Fitting a nanobody to the helical face of a MarR regulator

The surface this nanobody covers is made mostly of helices, with a small hydrophobic spot set among charged and polar side chains. It belongs to a DNA-binding MarR family transcriptional regulator from an unclassified Mucilaginibacter, and the sequence here may be just one domain of that protein.

Target: MIENRPEYLIHRLVMEMDRVADKILTENFGMSYKRCRVLAVLQDGGTKTQHDLALILGHSDPAVSKMLVELSKKGYVTVRIDPAHARKRLVTLTPKGNEITTKGSVMLHEHFNGILDKAKVDSTQYAALTRKLYEALIAKN

Starting nanobody: QVQLVESGGGLVQAEGSLRLSCLVSGDIPKFYLLGWYRQAPGKQREFVARILWTGSIRYADSVRGRFTISKDNSKKTLYLQMGSLQPEDTAVYYCRLLSQYDYWGQGTQVTVSS

Predicted starting complex, target first:
Amino acid sequence: MIENRPEYLIHRLVMEMDRVADKILTENFGMSYKRCRVLAVLQDGGTKTQHDLALILGHSDPAVSKMLVELSKKGYVTVRIDPAHARKRLVTLTPKGNEITTKGSVMLHEHFNGILDKAKVDSTQYAALTRKLYEALIAKN
Amino acid sequence: QVQLVESGGGLVQAEGSLRLSCLVSGDIPKFYLLGWYRQAPGKQREFVARILWTGSIRYADSVRGRFTISKDNSKKTLYLQMGSLQPEDTAVYYCRLLSQYDYWGQGTQVTVSS
């Protein structure tokens, strides 16, 4: 079956992993995986404009704006208008946001390693092979 | 900012016991995984045991019932009590603190002679 070929199976695996991550984060934090990805980008890269977040995450500006309202209400980010550019919104991760992002990432790490153990997949080999594929995919000629 | 220093490794006879310690210097984050991993010669590093910030503990199947992980928050020290040691437990043992950043110690050698 074409669906069992590695190139299709990996796509299905990623979709299922995202669904499970979303379930875990919703049940433990009341927050979707999509919203946690916003926080993770800010944790890694520091303050970003709303537009930069949209580009990085592959979402529309209105979709990101809606998520930022919710995240700001929960105290995970601050959103301020750039005094030099009234249409630019600057988004900064709060200390509370950093803590919840860290908690979520450790929980997802633990869950993923549990899957690897259950499947008897060596985590070091998995990481090495996955990195090789990713680097080959993004390499320029 | 965080450093991990393992100690307590050494040479021990089969069926013997050994206790490893990992001193954590610096501020321990609120949310973390503290764990032990090991690497035998010519093999990949493998999971041994870990404690989450909740106190939740997990062991690798190969060590369950023989090893006990614990921590002392006042001493900022992670322990691994290893019992019923076998030659296949011979490895360099590493302490890990995973939080926002992924910290590893330098390792301590454990050698189990037959």

Every structure and outcome below comes from computation, with nothing measured at the bench. Residues are numbered sequentially along each chain, not by an antibody scheme.

In the starting model, the binder's first loop, CDR1, forms a salt bridge from Lys30 to target Glu99 and lays Phe31 against target Glu99 and Lys103. In CDR2, Trp53 rests on target Lys103 and Val106, while Arg50 pairs with target Glu110. In CDR3, Arg96 and Leu98 meet target His109, and Gln100 reaches target Gln43 and Asn98. Framework residues Gln44 and Arg45 contact target Thr124. Each round alters the best design so far, the incumbent, and is judged against it.

Round 1 tries Ser99Asp in CDR3, which is strongly disfavored by the calculation. The serine only grazes target Thr102 and Val106, and with aspartate the binder cannot be placed reliably. One plausible reason is that a carboxylate loses some of its water here without finding a positive partner.

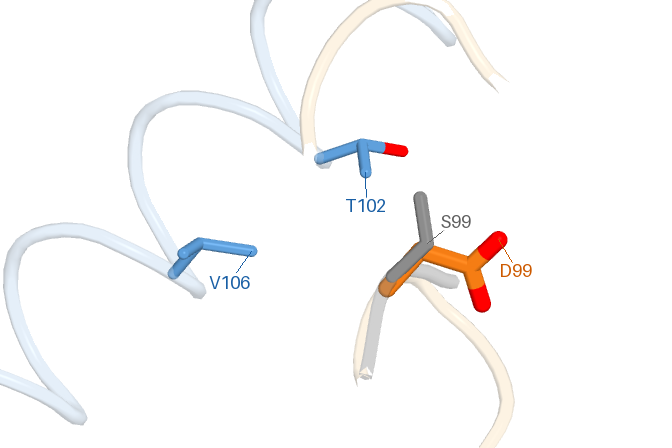
Ser99Asp is overlaid on the earlier pose near target Thr102 and Val106, with the old side chain gray, the new one orange and target residues blue. Here and below, any dashes link polar atoms that lie close in one sampled model; only those that persist from model to model count as bonds in the text.

Round 2 makes the CDR2 substitution Leu52Asp, and the design ranks far worse. The leucine sits at the fringe of target Glu110, and no convincing complex emerges for the variant. Aspartate would put a negative charge beside another, so repulsion is a reasonable guess.

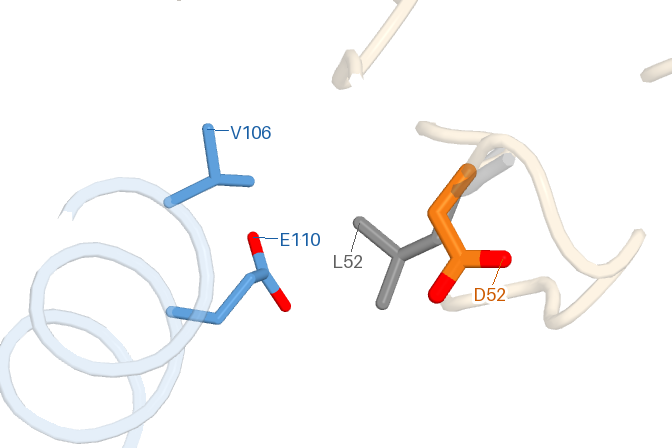
Leu52Asp is superimposed on the earlier pose beside target Val106 and Glu110.

Round 3 combines Leu52Trp with Arg96Tyr, and the modelled interface deteriorates sharply. Binder Leu52 lightly touches target Glu110, and Arg96 hydrogen bonds to target His109, but the variant's placement is too uncertain to assign new contacts. Added bulk in CDR2 or the loss of arginine's long, flexible donor could be responsible.

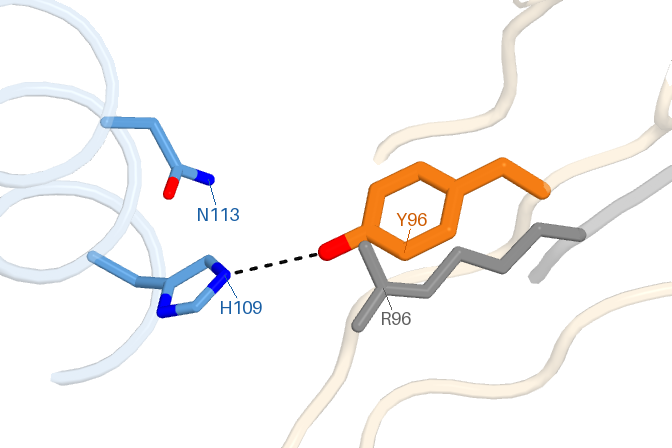
Arg96Tyr is shown with target His109 and Asn113.

Round 4 pairs Leu52Ile with Gln100Arg, a combination predicted to be very harmful. In the incumbent, Leu52 skims target Glu110, while Gln100 lies against target Gln43 and hydrogen bonds to Asn98. The variant has no dependable docking arrangement. Isoleucine branches closer to the backbone than leucine, and arginine replaces a neutral amide with a longer, charged group, but their effects cannot be separated here.

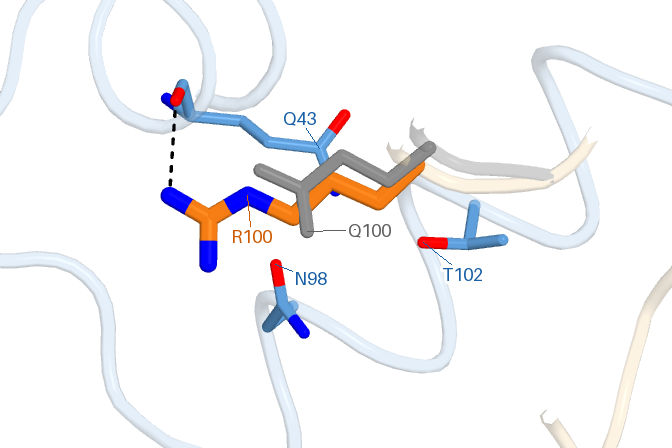
Gln100Arg appears with target Gln43, Asn98 and Thr102.

Round 5 introduces Leu33Phe in CDR1, and the modelled interaction gets much weaker. The leucine brushes target Val106, His109 and Glu110, near the middle of the covered surface. With phenylalanine, the prediction does not settle on a complex. Light contact need not mean spare room, and a rigid ring may crowd its neighbors.

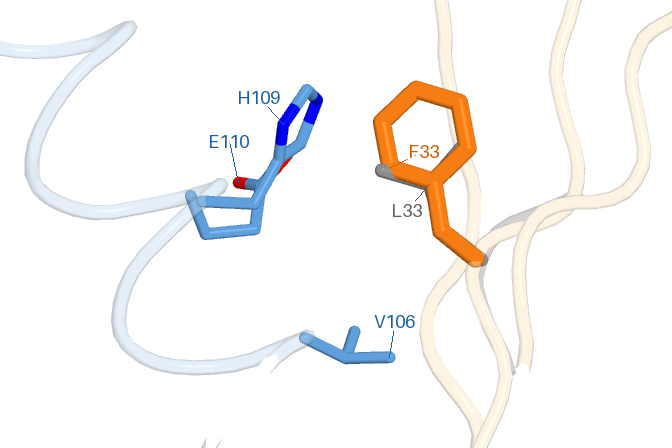
Leu33Phe is laid onto the earlier pose by target Val106, His109 and Glu110.

Round 6 brings Tyr32Asn together with Arg50Gly, and the pair ranks far worse. Binder Tyr32 only just reaches target Val106, whereas Arg50 lies along target Glu110 and forms a salt bridge with it. No trustworthy pose remains. Glycine cannot supply that charge pair, though removing an aromatic ring from CDR1 may also matter.

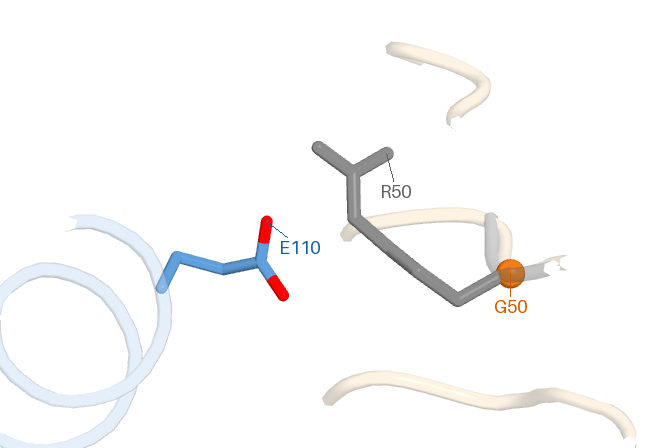
Arg50Gly is overlaid on the earlier pose next to target Glu110.

Round 7 tests Leu33Gln, and the calculation strongly disfavors it. The leucine's faint contacts with target Val106, His109 and Glu110 give way to an uncertain placement. Since a polar amide and a larger aromatic both fare badly, this position probably suits a moderately sized hydrophobic side chain.

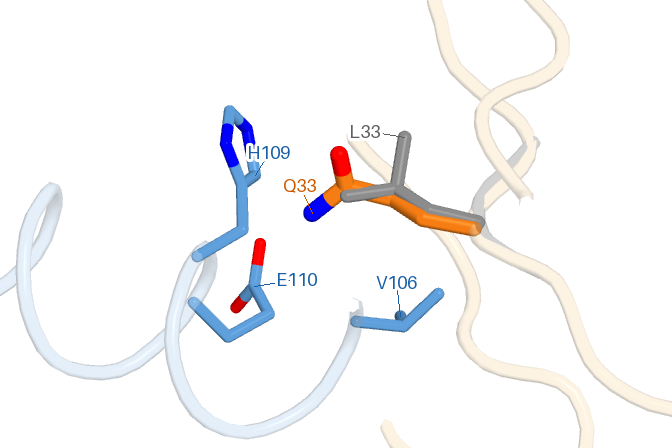
Leu33Gln is superimposed on the earlier pose with target Val106, His109 and Glu110.

Round 8 makes Trp53Phe and Arg96Glu, and the modelled interface deteriorates greatly. Beforehand, binder Trp53 covers target Lys103 and Val106, and Arg96 hydrogen bonds to target His109. Afterward, there is no reliable complex to inspect. The smaller ring offers less packing surface and glutamate reverses a charge facing an acid-rich helix, so either could contribute.

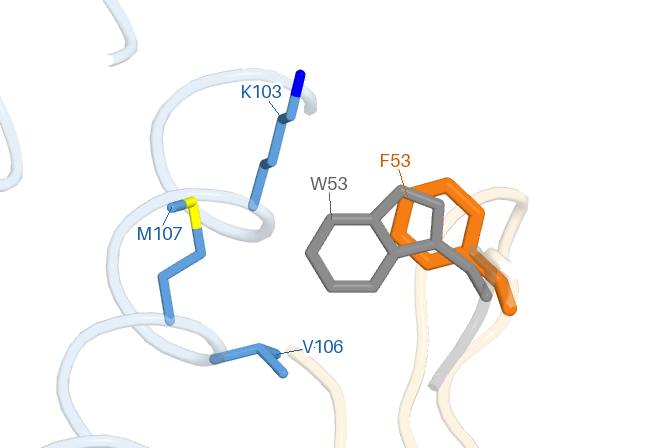
Trp53Phe is laid onto the earlier pose near target Lys103, Val106 and Met107.

Round 9 combines Phe31Tyr with Leu98His, and the design ranks better. Binder Tyr31 rests on target Glu99 and Lys103 as phenylalanine does, and His98 takes over leucine's place against target His109. Both add hydrogen bonding groups while preserving packing, which may suit such a polar surface. Their contact partners are unchanged, however, and neither can be credited alone. Both substitutions carry forward in the new incumbent.

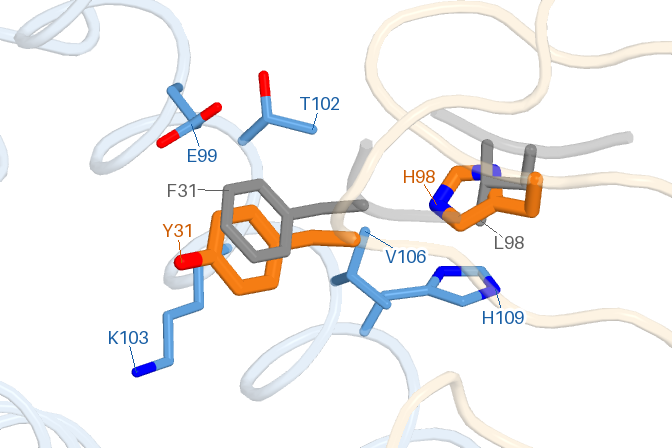
Phe31Tyr and Leu98His are shown with target Glu99, Thr102, Lys103, Val106 and His109.

Round 10 tries Trp53Val, which is predicted to be very harmful. In this incumbent the tryptophan spans target Lys103, Val106 and Met107, while the valine variant cannot be positioned with confidence. A short, branched side chain probably cannot cover the nonpolar surface that a broad indole ring does.

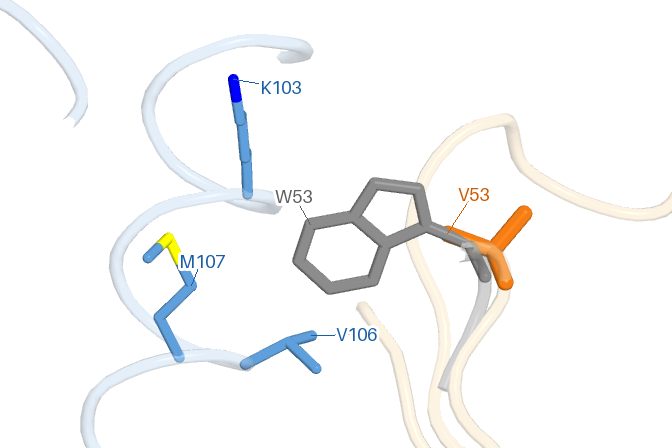
Trp53Val is overlaid on the earlier pose beside target Lys103, Val106 and Met107.

Round 11 puts Gln100Pro into CDR3, and the modelled interaction gets much weaker. Glutamine's packing against target Gln43 and hydrogen bond to Asn98 give way to a proline contact with target Thr102. Binder Tyr101 gains a hydrogen bond to target Asp44, apparently too little compensation. Proline removes the side chain amide and restricts the backbone, which may reshape the loop.

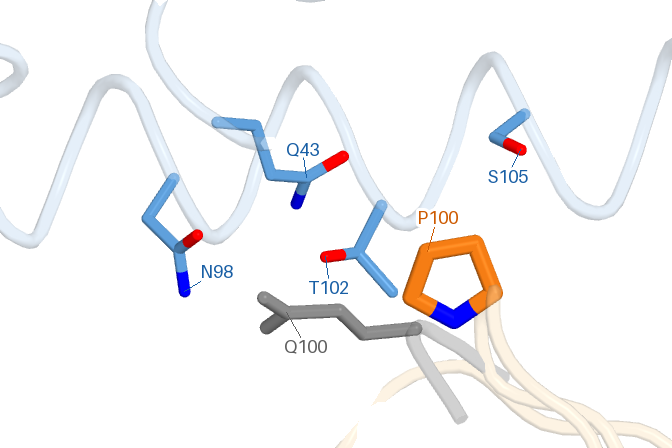
Gln100Pro appears with target Gln43, Asn98, Thr102 and Ser105.

Round 12 makes Arg58Lys in CDR2, and the design ranks worse. The arginine forms salt bridges with target Glu110 and Asp117, and lysine keeps them, so the contacts do not explain the drop. Arginine's broad guanidinium group may span these acids with better geometry than lysine's amine.

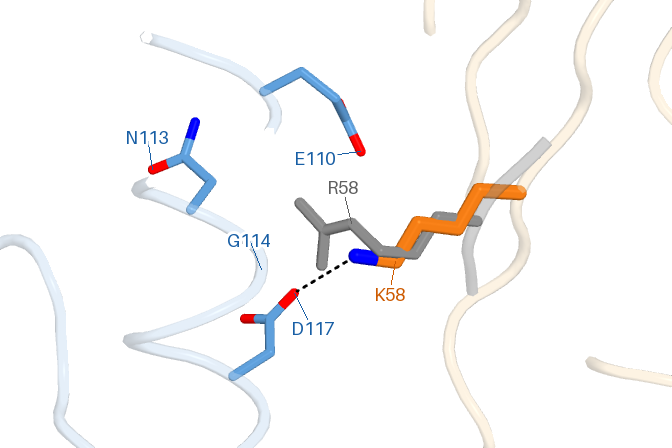
Arg58Lys is shown among target Glu110, Asn113, Gly114 and Asp117.

Round 13 tests Gln100His, which is strongly disfavored by the calculation. Histidine still leans on target Gln43 but lacks glutamine's hydrogen bond to target Asn98. Proline loses that bond too, suggesting that the reach and flexibility of the amide matter in this incumbent.

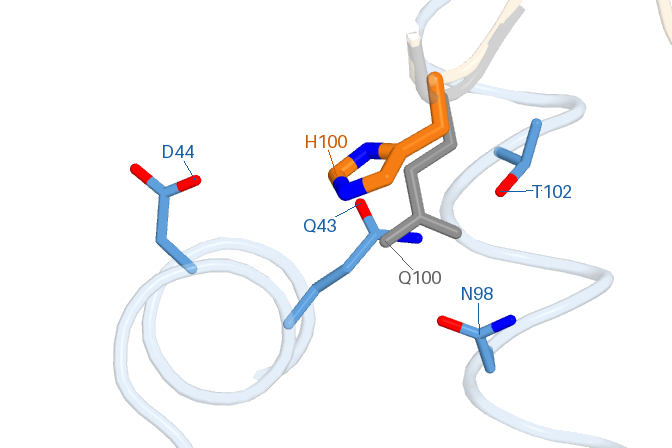
Gln100His is drawn with target Gln43, Asp44, Asn98 and Thr102.

Round 14 joins Tyr31Ile to Arg58Lys, and the modelled interface deteriorates sharply. The incumbent has Tyr31 against target Glu99 and Lys103, and Arg58 paired with target Glu110 and Asp117. The variant yields no credible pose. The lysine alone costs less in round 12, so losing the aromatic ring appears to add to the damage.

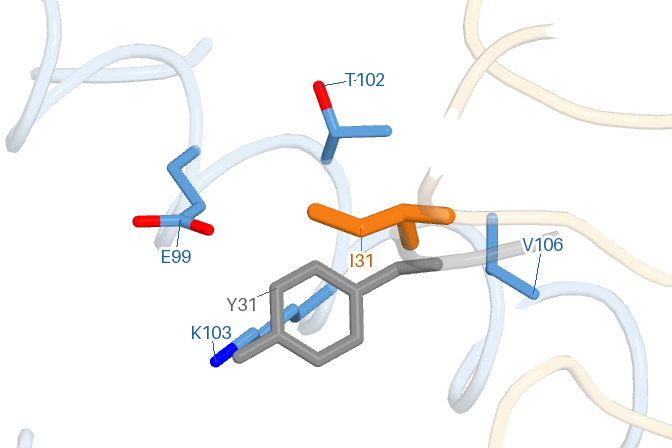
Tyr31Ile is shown beside target Glu99, Thr102, Lys103 and Val106.

Round 15 introduces Arg50Leu, and the design ranks far worse. Arginine offers target Glu110 both packing and a salt bridge, while leucine leaves the binder's position unresolved. Together with the glycine variant in round 6, this suggests that position 50 needs a positive charge or a long polar reach.

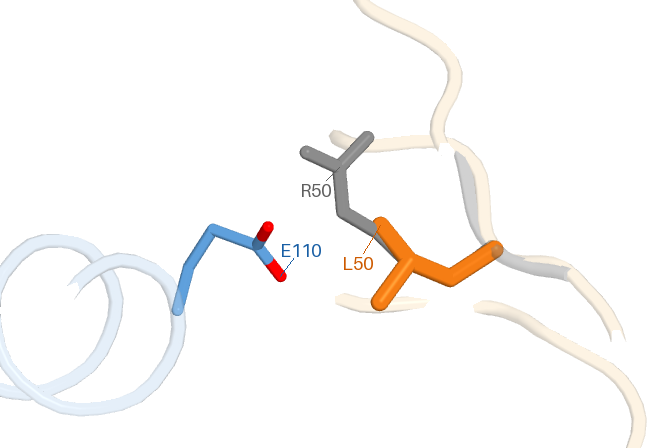
Arg50Leu is superimposed on the earlier pose by target Glu110.

Round 16 tries Tyr31Trp, and the modelled interaction gets much weaker. Tryptophan keeps the packing against target Glu99 and Lys103, but binder Lys30 loses its salt bridge to target Glu99, and binder Gln100 its hydrogen bond to target Asn98. Framework Gln44 picks up a contact with target Asp122. Such scattered changes suggest that the larger ring shifts the whole binder.

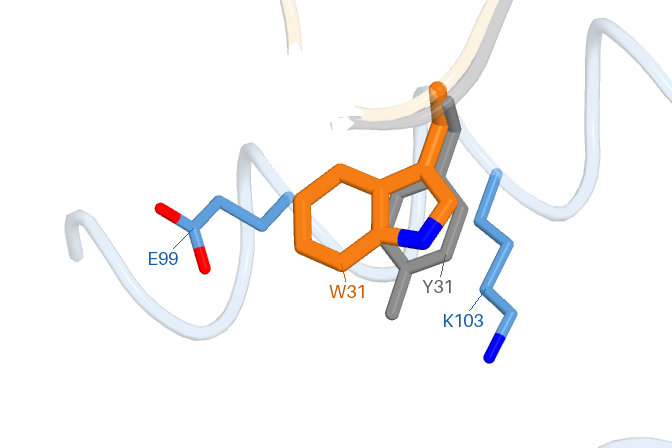
Tyr31Trp appears next to target Glu99 and Lys103.

Round 17 makes Tyr31Ile by itself, and it is predicted to be harmful. Isoleucine retains target Glu99 and Lys103 as neighbors and adds Thr102, while binder Gln44 again meets target Asp122. The binder loses the same Lys30 salt bridge and Gln100 hydrogen bond as with tryptophan, along with Leu52's packing on target Glu110. A ring of tyrosine's size seems to seat it better. The drop is milder than in round 14, so the costs of that pair appear to accumulate.

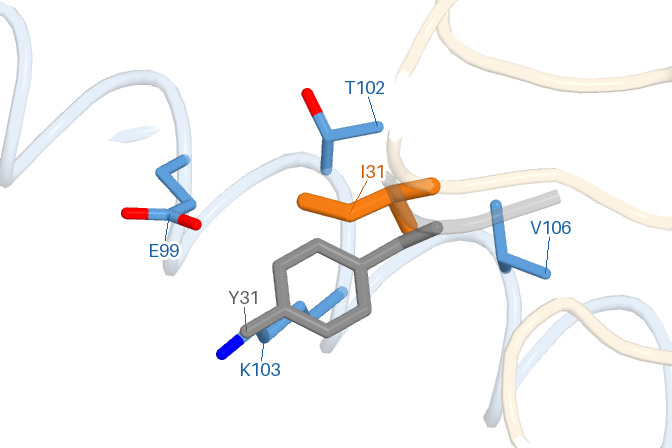
Tyr31Ile is drawn with target Glu99, Thr102, Lys103 and Val106.

Round 18 tests Leu52Pro, and the modelled interface improves. Proline sits against target Glu110 as leucine does, and the differences arise elsewhere. Binder Tyr31 gains a hydrogen bond to target Glu99, and both Tyr31 and Leu33 close onto target Val106. Meanwhile, binder Arg50 gives up its packing and salt bridge with target Glu110, and Gln44 no longer rests on target Thr124. Unlike the aspartate, tryptophan and isoleucine tried here, proline locks part of the backbone, perhaps shaping CDR2 so that CDR1 can settle closer. This substitution is kept.

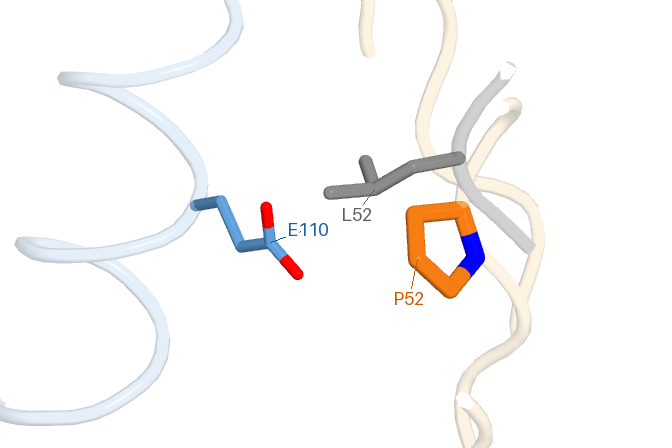
Leu52Pro is shown against target Glu110.

The best design overall carries Phe31Tyr, Leu52Pro and Leu98His. It ranks better than the start, and its predicted interface is moderately confident.

Final nanobody: QVQLVESGGGLVQAEGSLRLSCLVSGDIPKYYLLGWYRQAPGKQREFVARIPWTGSIRYADSVRGRFTISKDNSKKTLYLQMGSLQPEDTAVYYCRLHSQYDYWGQGTQVTVSS

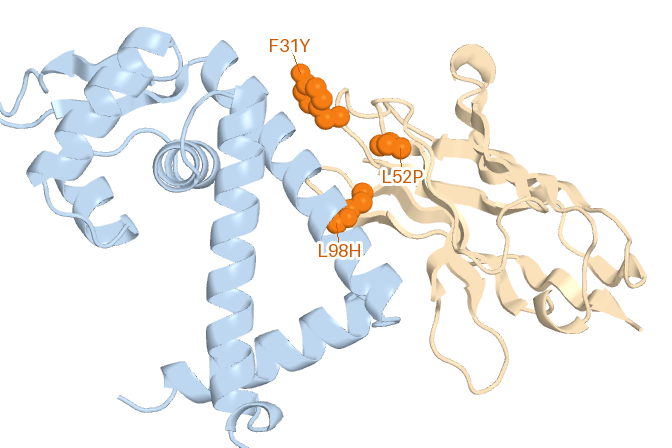
The whole final complex has the target in pale blue and the binder in pale orange, with the side chains from Phe31Tyr, Leu52Pro and Leu98His as orange spheres.

On this target, the predictions favor hydrophobic packing at Val106 surrounded by polar and charged partners. Binder Tyr31, Leu33 and Trp53 cover that valine, and the preferred side chains are a single aromatic ring at 31, a medium aliphatic group at 33 and a broad aromatic at 53. Target Glu99 takes a hydrogen bond from binder Tyr31 and a salt bridge from Lys30. Proline is favored at binder position 52, beside target Glu110. Binder His98, tested only together with Tyr31, lies on target His109 and hydrogen bonds to Asn113, while the backbone of binder Ser99 bonds to target His109.

Near the target's acidic Glu110 and Asp117, the predictions favor arginine at binder positions 50 and 58, with Arg50 pairing with Asp117 in the final model. Arg58 and Gln100 outrank their replacements, although neither is among the final model's main contacts. Binder Arg96 ends up bonded to target Ser123, and the framework extends the interface, with Tyr37 and Phe47 at target Asp117, Arg45 at target Asp122 and Thr124, and Gln44 at target Gln125. In the binder, the calculations argue against aspartate at 52 or 99, tryptophan or isoleucine at 31, a small side chain at 53 and loss of the charge at 50. They also warn against treating a lightly touching residue such as Leu33 as free to change.